# Antibody mutations at the surface of a cupin domain protein

The target is a cupin domain protein from Peptococcaceae: MIRLIRYIDDIPPAIKSEARTSRLVLSGSDVRCTVLVTDLGANGGRNSLHGHTVDEIIHIVTGKGYAKVGNETVNIKDGSVLYVKANVIHQQVNEASEPMRMFCVFVPSLSDSELATIFTTHHENEGGNK

The starting binder is an antibody Fv: VH: QVQLVQSGAEVKKPGSSVKVSCKASGYTFFISAHHWVRQAPGQGLEWMGVIIPLQIYIDYNQRFKGRVTITADESTSTAYMELSSLRSEDTAVYYCARGDLKRDIIDYWGQGTLVTVSS VL: DIVMTQTPLSLSVTPGQPASISCRSSRSIQLYFGFTLLHWYLQKPGQSPQLLIYKVSNRFIGVPDRFSGSGSGTDFTLKISRVEAEDVGVYYCSQEYLLQVTFGQGTKLEIK

Structure prediction before any mutation:
């Protein structure tokens, strides 16, 4: 049986700015996880510091920079995999001259309220920082 | 035994400020949303804003932006709403309410705090 | 700006008879993350609002099964199959969109 295959770049962004573009790849009440693809802009593009009530696995597809996870700061680059436990405040920062692509899996699925927080422009504190 | 206990009624003069507290117990304050809603006498419910400590998120109803400040003190599990430059039309009962982020609901409300603005 | 419109704004019901309250949103929004955060509250005289129905059709704990919710798109309905004296109060629908909350005007239910 052939699975449906999608190209990430064909998925319309749920949010798009200079600092961050996020695409909702997999969601719904009948799936066990939420999948996002987030691109952080070059030269300081970043997520806000934030947390969520579920675990997150983050694969750095391309990029170079650092992540804050709780009280720790770690370097991240192409191929890095982060595991962020529920309720832990975290942030990723792209220091590369090219966009950082993050493939993000939330387990279990995010609620609609938490998804809304991720996709609202009211949470864009970084405003394209350099 | 979720409880939201608000501070007592206040009588204020126009132009002053009021700060209402909401002490939470029976649930984890940090991972919850903390909403504020008011109700003028004989009127419906009007959402004022929310603070979500876990998400480092605060937002307000645009009608109150500039006059309302919502804060949280995690060490005491207490949310606060401050409304400044009070007018007579701000006379209302002010409620806090808990949002459960996992279930997408606002499920428990405080007892309400009457704020009367009169000269 | 989402406006929630309730109809009727007031109704008088003979005990034991059904009641129906409509809530309409000003627009249908299909979001990548869902939009069915439509809830119903009852505010009994002199009390704080209490949650009855969440996410269109789910009864909150302790809510009698004579209360039911339904709807989709822009149109939502709360039904009381058999009104009791304790059901007196003002009913509010609400919608949450991007963490912004909007209430309907309220529907006052009275016993006649």
């Amino acid at each position: 049986m052939i699975r449906l295959i999608r190209y990430i770049d064909d998925i319309p962004p749920a949010i798009k700015s200079e600092a961050r573009t996020s695409r909702l790849v997999l969601s719904g009440s009948d799936v066990r996880c939420t999948v996002l693809v987030t691109d952080l802009g070059a030269n300081g593009g970043r997520n806000s510091l934030h947390g969520h009530t579920v675990d997150e696995i983050i694969h750095i597809v391309t990029g170079k920079g650092y992540a804050k996870v709780g009280n720790e700061t770690v370097n991240i680059k192409d191929g890095s995999v982060l595991y962020v436990k529920a309720n832990v405040i975290h942030q990723q920062v792209n220091e590369a001259s090219e966009p950082m692509r993050m493939f993000c899996v939330f387990v279990p699925s995010l609620s609609d309220s938490e998804l809304a927080t991720i996709f609202t422009t009211h949470h864009e504190n970084e405003g394209g920082n350099k | 035994q979720v409880q939201l206990v608000q501070s007592g009624a206040e009588v204020k003069k126009p132009g002053s400020s009021v700060k209402v507290s909401c002490k939470a117990s029976g649930y984890t304050f940090f991972i919850s949303a903390h909403h504020w809603v008011r109700q003028a006498p004989g009127q419906g419910l009007e959402w004022m804003g929310v603070i979500i400590p876990l998400q480092i998120y605060i937002d307000y109803n645009q009608r109150f932006k500039g006059r309302v400040t919502i804060t949280a003190d995690e060490s005491t599990s207490t949310a606060y709403m401050e409304l400044s430059s009070l007018r007579s039309e701000d006379t209302a009962v002010y409620y806090c309410a808990r949002g459960d982020l996992k279930r997408d609901i606002i499920d428990y409300w405080g007892q309400g705090t009457l704020v009367t603005v009169s000269s | 700006d989402i406006v929630m419109t309730q109809t009727p704004l007031s109704l008088s019901v003979t005990p034991g008879q059904p009641a129906s309250i409509s809530c309409r949103s000003s627009r249908s929004i299909q979001l990548y993350f869902g939009f069915t955060l439509l809830h119903w509250y009852l505010q009994k005289p002199g009390q704080s609002p209490q949650l009855l129905i969440y996410k269109v059709s789910n009864r909150f704990i302790g809510v009698p099964d004579r209360f039911s919710g339904s709807g989709s798109g822009t149109d939502f309905t709360l039904k009381i199959s058999r009104v009791e004296a304790e059901d007196v109060g003002v009913y509010y629908c609400s919608q949450e969109y991007l963490l912004q909350v909007t209430f309907g005007q309220g529907t006052k239910l009275e016993i006649k």

The site includes the target's L49–T53 loop, N87 and I89, the largely helical S111–T117 stretch, and L24, F119, H122 and H123. Numbering runs sequentially along each chain, without an antibody numbering scheme. All structures and binding outcomes here are predictions from modelled interfaces, not measurements. Each mutant is made from, and compared with, the working design, the best so far.

## The heavy chain near target N87 and I89

Problem. Heavy-chain L54, in CDR-H2, lies against target G51, H52, T53 and N87, and its backbone hydrogen-bonds to that of G51. What does L54F do?

Solution. Predicted affinity falls sharply, and the mutant cannot be placed reliably. The ring may be too bulky for this niche.

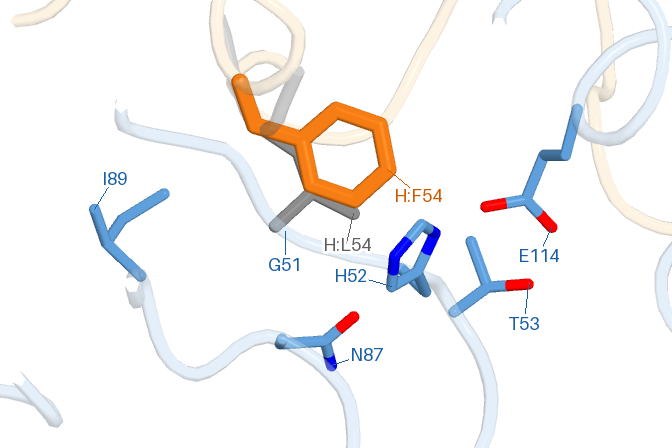
Heavy-chain L54F near target G51, H52, T53 and N87, with the old side chain gray, the new one orange and target residues blue. Here and below, any dashes link polar atoms that lie close in one sampled model; the description keeps to bonds found in a majority of the models.

Problem. Heavy-chain F30, in CDR-H1, rests on target I89. What follows from F30G?

Solution. The modelled interface deteriorates greatly, with no dependable pose. Glycine probably uncovers I89 and may loosen the loop.

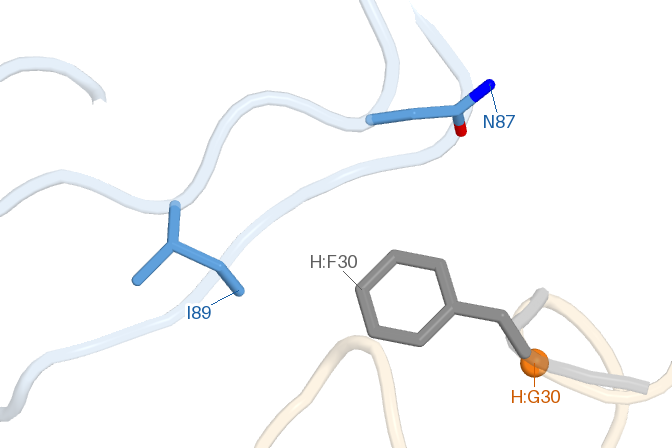
Heavy-chain F30G beside target N87 and I89.

## Around the target's S111–T117 stretch

Problem. Heavy-chain K102 bonds to the target T53 backbone, and heavy-chain D104 to target S111–S113. Light-chain Y32 and L98 touch target L24 and A116, respectively. How do heavy-chain K102P and D104E fare with light-chain Y32H and L98F?

Solution. Computed binding goes far down, leaving the pose uncertain. Proline cannot donate lysine's hydrogen bond, and glutamate may overreach, but no mutation can be blamed individually.

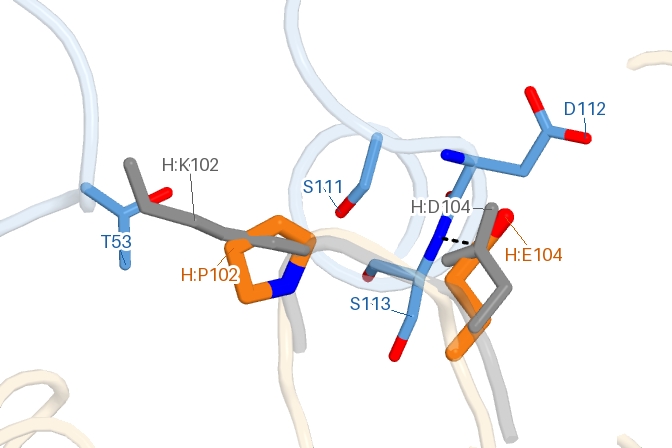
Heavy-chain D104E and K102P with target T53 and S111–S113.

Problem. Light-chain F33, in CDR-L1, contacts target L115 and F119. What is the effect of F33Q?

Solution. Predicted affinity rises, and the mutant becomes the working design. Glutamine still touches target L115 and hydrogen-bonds to T34 and the G28 and L110 backbones, while its own backbone bonds to S29 and D112. An amide apparently satisfies polar groups that a phenyl ring cannot, outweighing the lost bond between light-chain E96 and target S113.

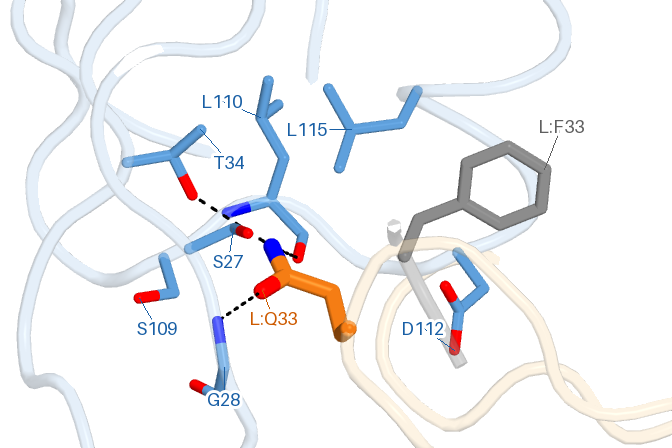
Light-chain F33Q near target G28, T34, L110, D112 and L115, with the old binder laid onto the new pose.

Problem. Heavy-chain I56 sits against target L49 and I89. How does I56G compare?

Solution. It is expected to be a weaker binder. Glycine only grazes target H122, and new hydrogen bonds elsewhere apparently cannot replace the hydrophobic contact.

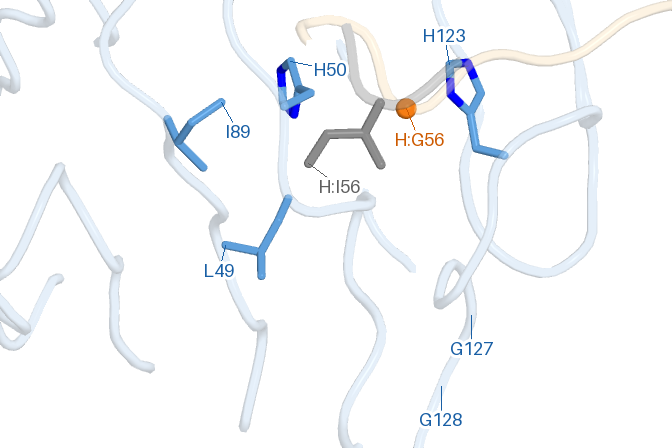
Heavy-chain I56G near target L49, H50 and I89.

Problem. Heavy-chain I51 has no consistent target contact, while light-chain Q33 bonds to target G28, S29, T34, L110 and D112. What happens with heavy-chain I51Q and light-chain Q33N?

Solution. The pair is computed to be strongly unfavorable. N33 bonds only to target D112, and light-chain Y32 loses target L24, D112 and L115. Q51 stays clear of the target but could disturb the antibody's own packing, so the shorter amide need not be the cause.

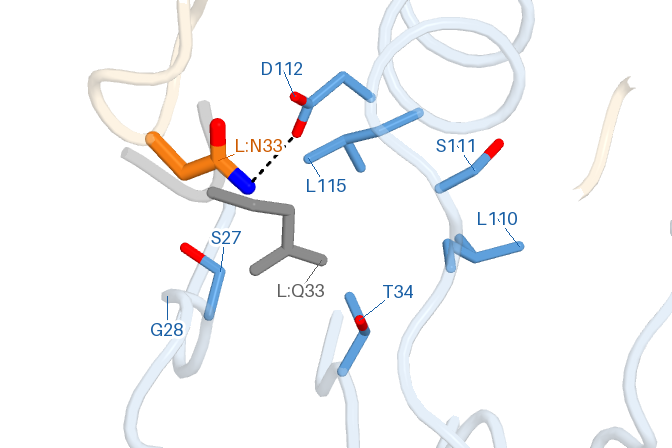
Light-chain Q33N near target G28, T34, L110 and D112.

Problem. Heavy-chain I56 covers target L49 and I89. Heavy-chain L101 touches target T53 and bonds through its backbone to S111. What do I56E and L101F do together?

Solution. Predicted affinity drops steeply. F101 keeps the backbone bond and meets target S113, E114 and T117, while E56 scarcely reaches L49. A charge probably suits that hydrophobic patch poorly, though the ring may also contribute.

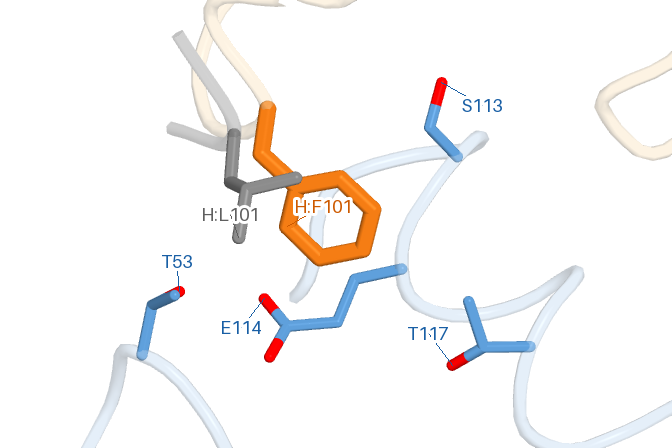
Heavy-chain L101F with target T53, S113, E114 and T117.

## The patches around target I89 and L24

Problem. Heavy-chain F30 contacts target I89, and heavy-chain I51 has no regular partner on the target. What comes of F30Y with I51V?

Solution. Computed binding is essentially unchanged, so neither mutation is kept. Tyrosine still covers I89 and valine stays out of contact, suggesting that either ring can serve.

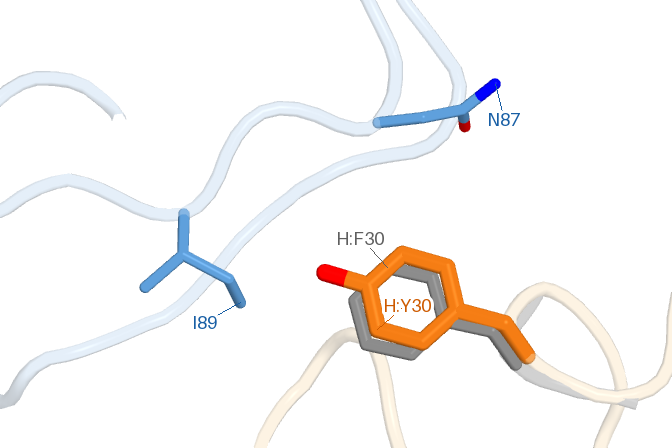
Heavy-chain F30Y beside target N87 and I89.

Problem. Light-chain Y32 now lies against target L24, L115, A116 and F119, with a backbone bond to D112. What does Y32F change?

Solution. Predicted affinity holds about level, and tyrosine stays. Phenylalanine retains these contacts and adds a backbone bond to target S27. The hydroxyl appears dispensable.

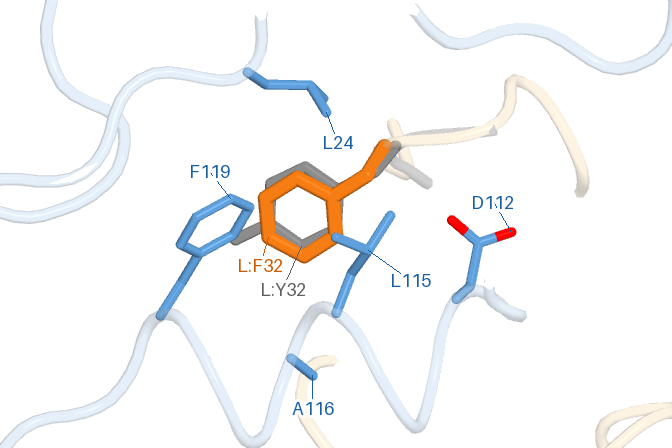
Light-chain Y32F among target L24, D112, L115, A116 and F119.

Problem. Light-chain Y32 occupies that same patch, and light-chain L98 just brushes target A116. How does Y32G with L98Y fare?

Solution. The modelled interface deteriorates severely, and no trustworthy pose emerges. Losing the ring at 32 is a plausible cause, though added bulk at 98 may also matter.

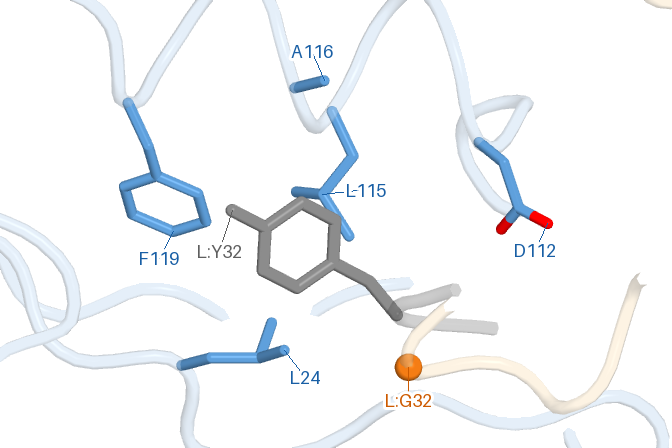
Light-chain Y32G with target L24, D112, L115, A116 and F119.

## The CDR-H2 contacts

Problem. Heavy-chain L54 nestles against target G51–T53 and N87. What is the result of L54D?

Solution. The mutant is expected to be a much weaker binder, and its placement is uncertain. Burying a carboxylate is probably costly. Together with L54F, this suggests that the niche selects for both leucine's shape and its nonpolar character.

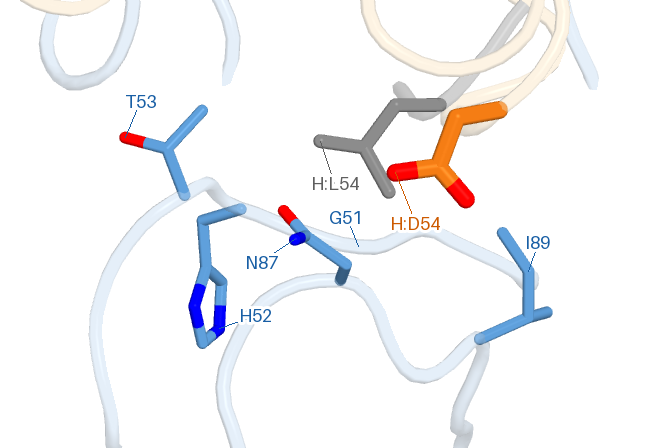
Heavy-chain L54D laid onto the earlier design's pose, near target G51–T53, N87 and I89.

Problem. Heavy-chain Q55 hydrogen-bonds to target T117, and heavy-chain I56 touches target L49 and I89. What about Q55S with I56L?

Solution. The modelled interface improves, and both mutations enter the working design. S55 touches T117 without the hydrogen bond. L56 keeps the hydrophobic contacts and gains a backbone bond with target E124. Heavy-chain Y57 reaches target T120, and light-chain E96 regains target S113. The loop may sit better, though neither mutation earns the credit alone.

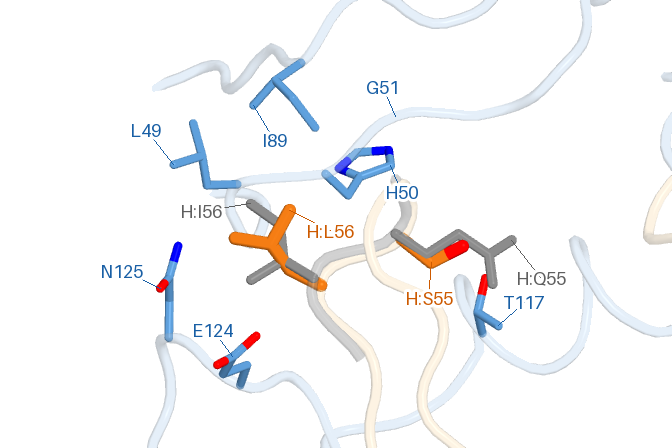
Heavy-chain I56L and Q55S near target L49, I89, T117 and E124.

Problem. Heavy-chain L56 meets target L49, I89 and E124. What does L56G do?

Solution. Computed binding goes down. Glycine makes no lasting contact, and heavy-chain Y57 loses target T120. As with I56G, the missing hydrophobic side chain is the likely reason.

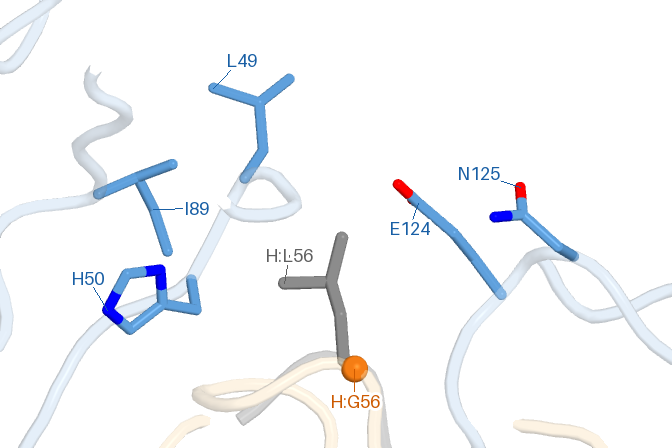
Heavy-chain L56G near target L49, I89 and E124.

## Light-chain and heavy-chain loops across the site

Problem. Heavy-chain Y57 rests on target T117 and T120. In the light chain, Y32 covers the target's L24 patch, Q33 bonds around target G28 and L110, and E96 bonds to target S113. How does heavy-chain Y57A fare with light-chain Y32F, Q33G and E96T?

Solution. The combination is computed to be unfavorable. A57 keeps only T117, G33 keeps only its backbone bond with target S29, and T96 loses contact. F32 still covers L24. Since Y32F alone is neutral, the other mutations probably account for the loss.

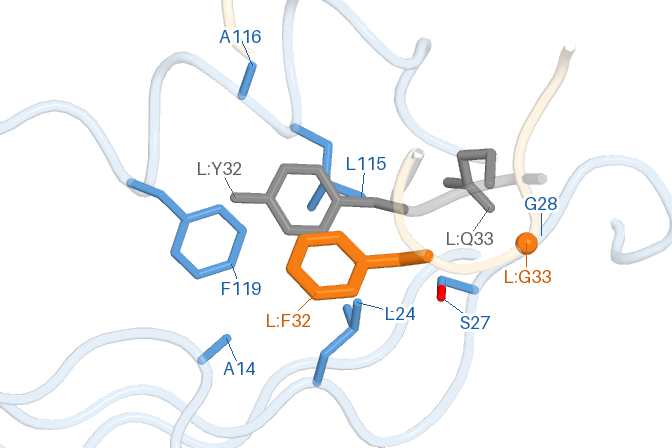
Light-chain Y32F and Q33G near target L24, G28, L115 and F119.

Problem. Heavy-chain I31 touches target N87, heavy-chain I58 target E124, and heavy-chain L101 target T53, S111 and E114. Light-chain L98 touches target A116. What follows from heavy-chain I31L, I58L and L101F with light-chain L98F?

Solution. Predicted affinity falls a long way, with no reliable pose to explain why. Crowding is possible: rings at heavy-chain 101 and light-chain 98 also appear in earlier unfavorable mutants, though never alone.

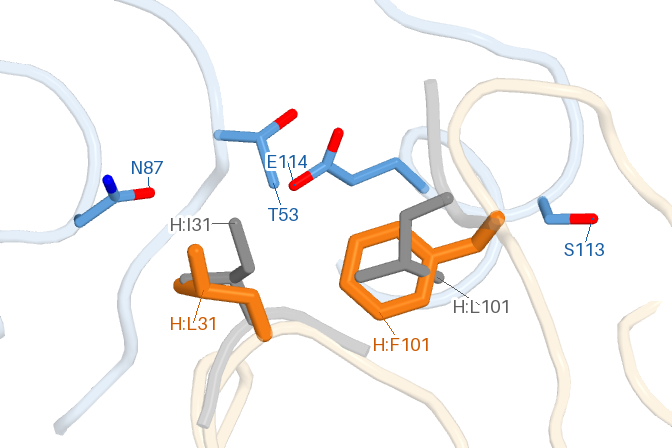
Heavy-chain L101F and I31L with target T53, N87, S113 and E114.

Problem. Heavy-chain I31 touches target N87, and heavy-chain K102 bonds to target T53. Light-chain L31 lies against target D112, and light-chain Q33 bonds around target G28 and L110. What do heavy-chain I31N and K102R do with light-chain L31T and Q33N?

Solution. Computed binding goes up, and all four mutations are kept. R102 bonds to target T53 and the S109 backbone and forms a salt bridge with E114. Light-chain T31 hydrogen-bonds to target D112, while heavy-chain N31 only skims target T53 and N87. N33 preserves the bonds to target G28, S29, L110 and D112, so asparagine can fit here despite its earlier showing alongside I51Q. Better polar pairing probably explains the gain, though individual contributions are unresolved.

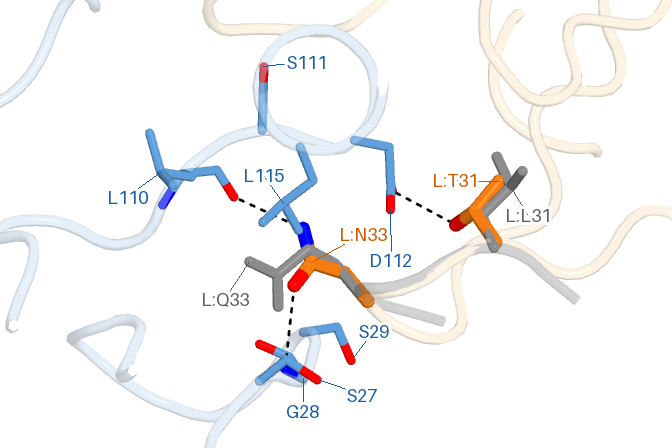
Light-chain Q33N and L31T near target G28, S29, L110 and D112.

## What this target wants

That mutant is the best overall, with a confidently modelled interface and predicted affinity far above the start: VH: QVQLVQSGAEVKKPGSSVKVSCKASGYTFFNSAHHWVRQAPGQGLEWMGVIIPLSLYIDYNQRFKGRVTITADESTSTAYMELSSLRSEDTAVYYCARGDLRRDIIDYWGQGTLVTVSS VL: DIVMTQTPLSLSVTPGQPASISCRSSRSIQTYNGFTLLHWYLQKPGQSPQLLIYKVSNRFIGVPDRFSGSGSGTDFTLKISRVEAEDVGVYYCSQEYLLQVTFGQGTKLEIK

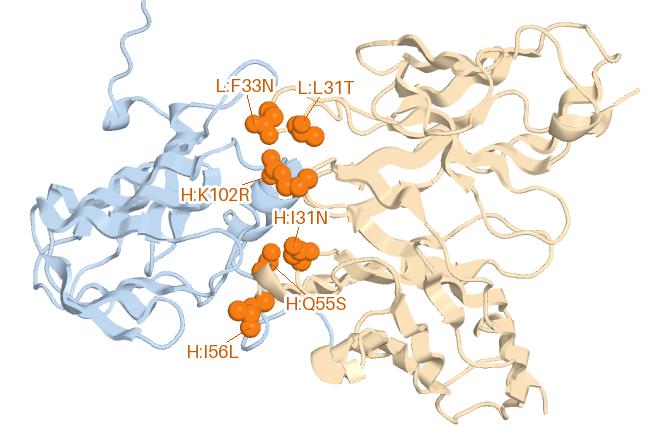
The final complex, with the target pale blue, the binder pale orange and side chains that differ from the start as orange spheres.

The predictions favor nonpolar side chains over the target's hydrophobic patches. These are an aromatic ring at heavy-chain 30 and leucine or isoleucine at heavy-chain 56 around target I89 and L49, leucine at heavy-chain 54 against target G51–T53, and tyrosine or phenylalanine at light-chain 32 over target L24, L115 and F119.

Elsewhere they favor hydrogen-bonding partners, most clearly an amide at light-chain 33 facing the target G28 and L110 backbones. With less direct evidence, they support arginine at heavy-chain 102 beside target E114, threonine at light-chain 31 beside target D112, and keeping heavy-chain D104 against target S111–S113.

They disfavor glycine at heavy-chain 30 or 56 and phenylalanine or aspartate at heavy-chain 54. Glycine at light-chain 32 or 33, glutamate at heavy-chain 56, glutamine at heavy-chain 51 and rings at heavy-chain 101 or light-chain 98 also warrant caution, although they appear only in combinations.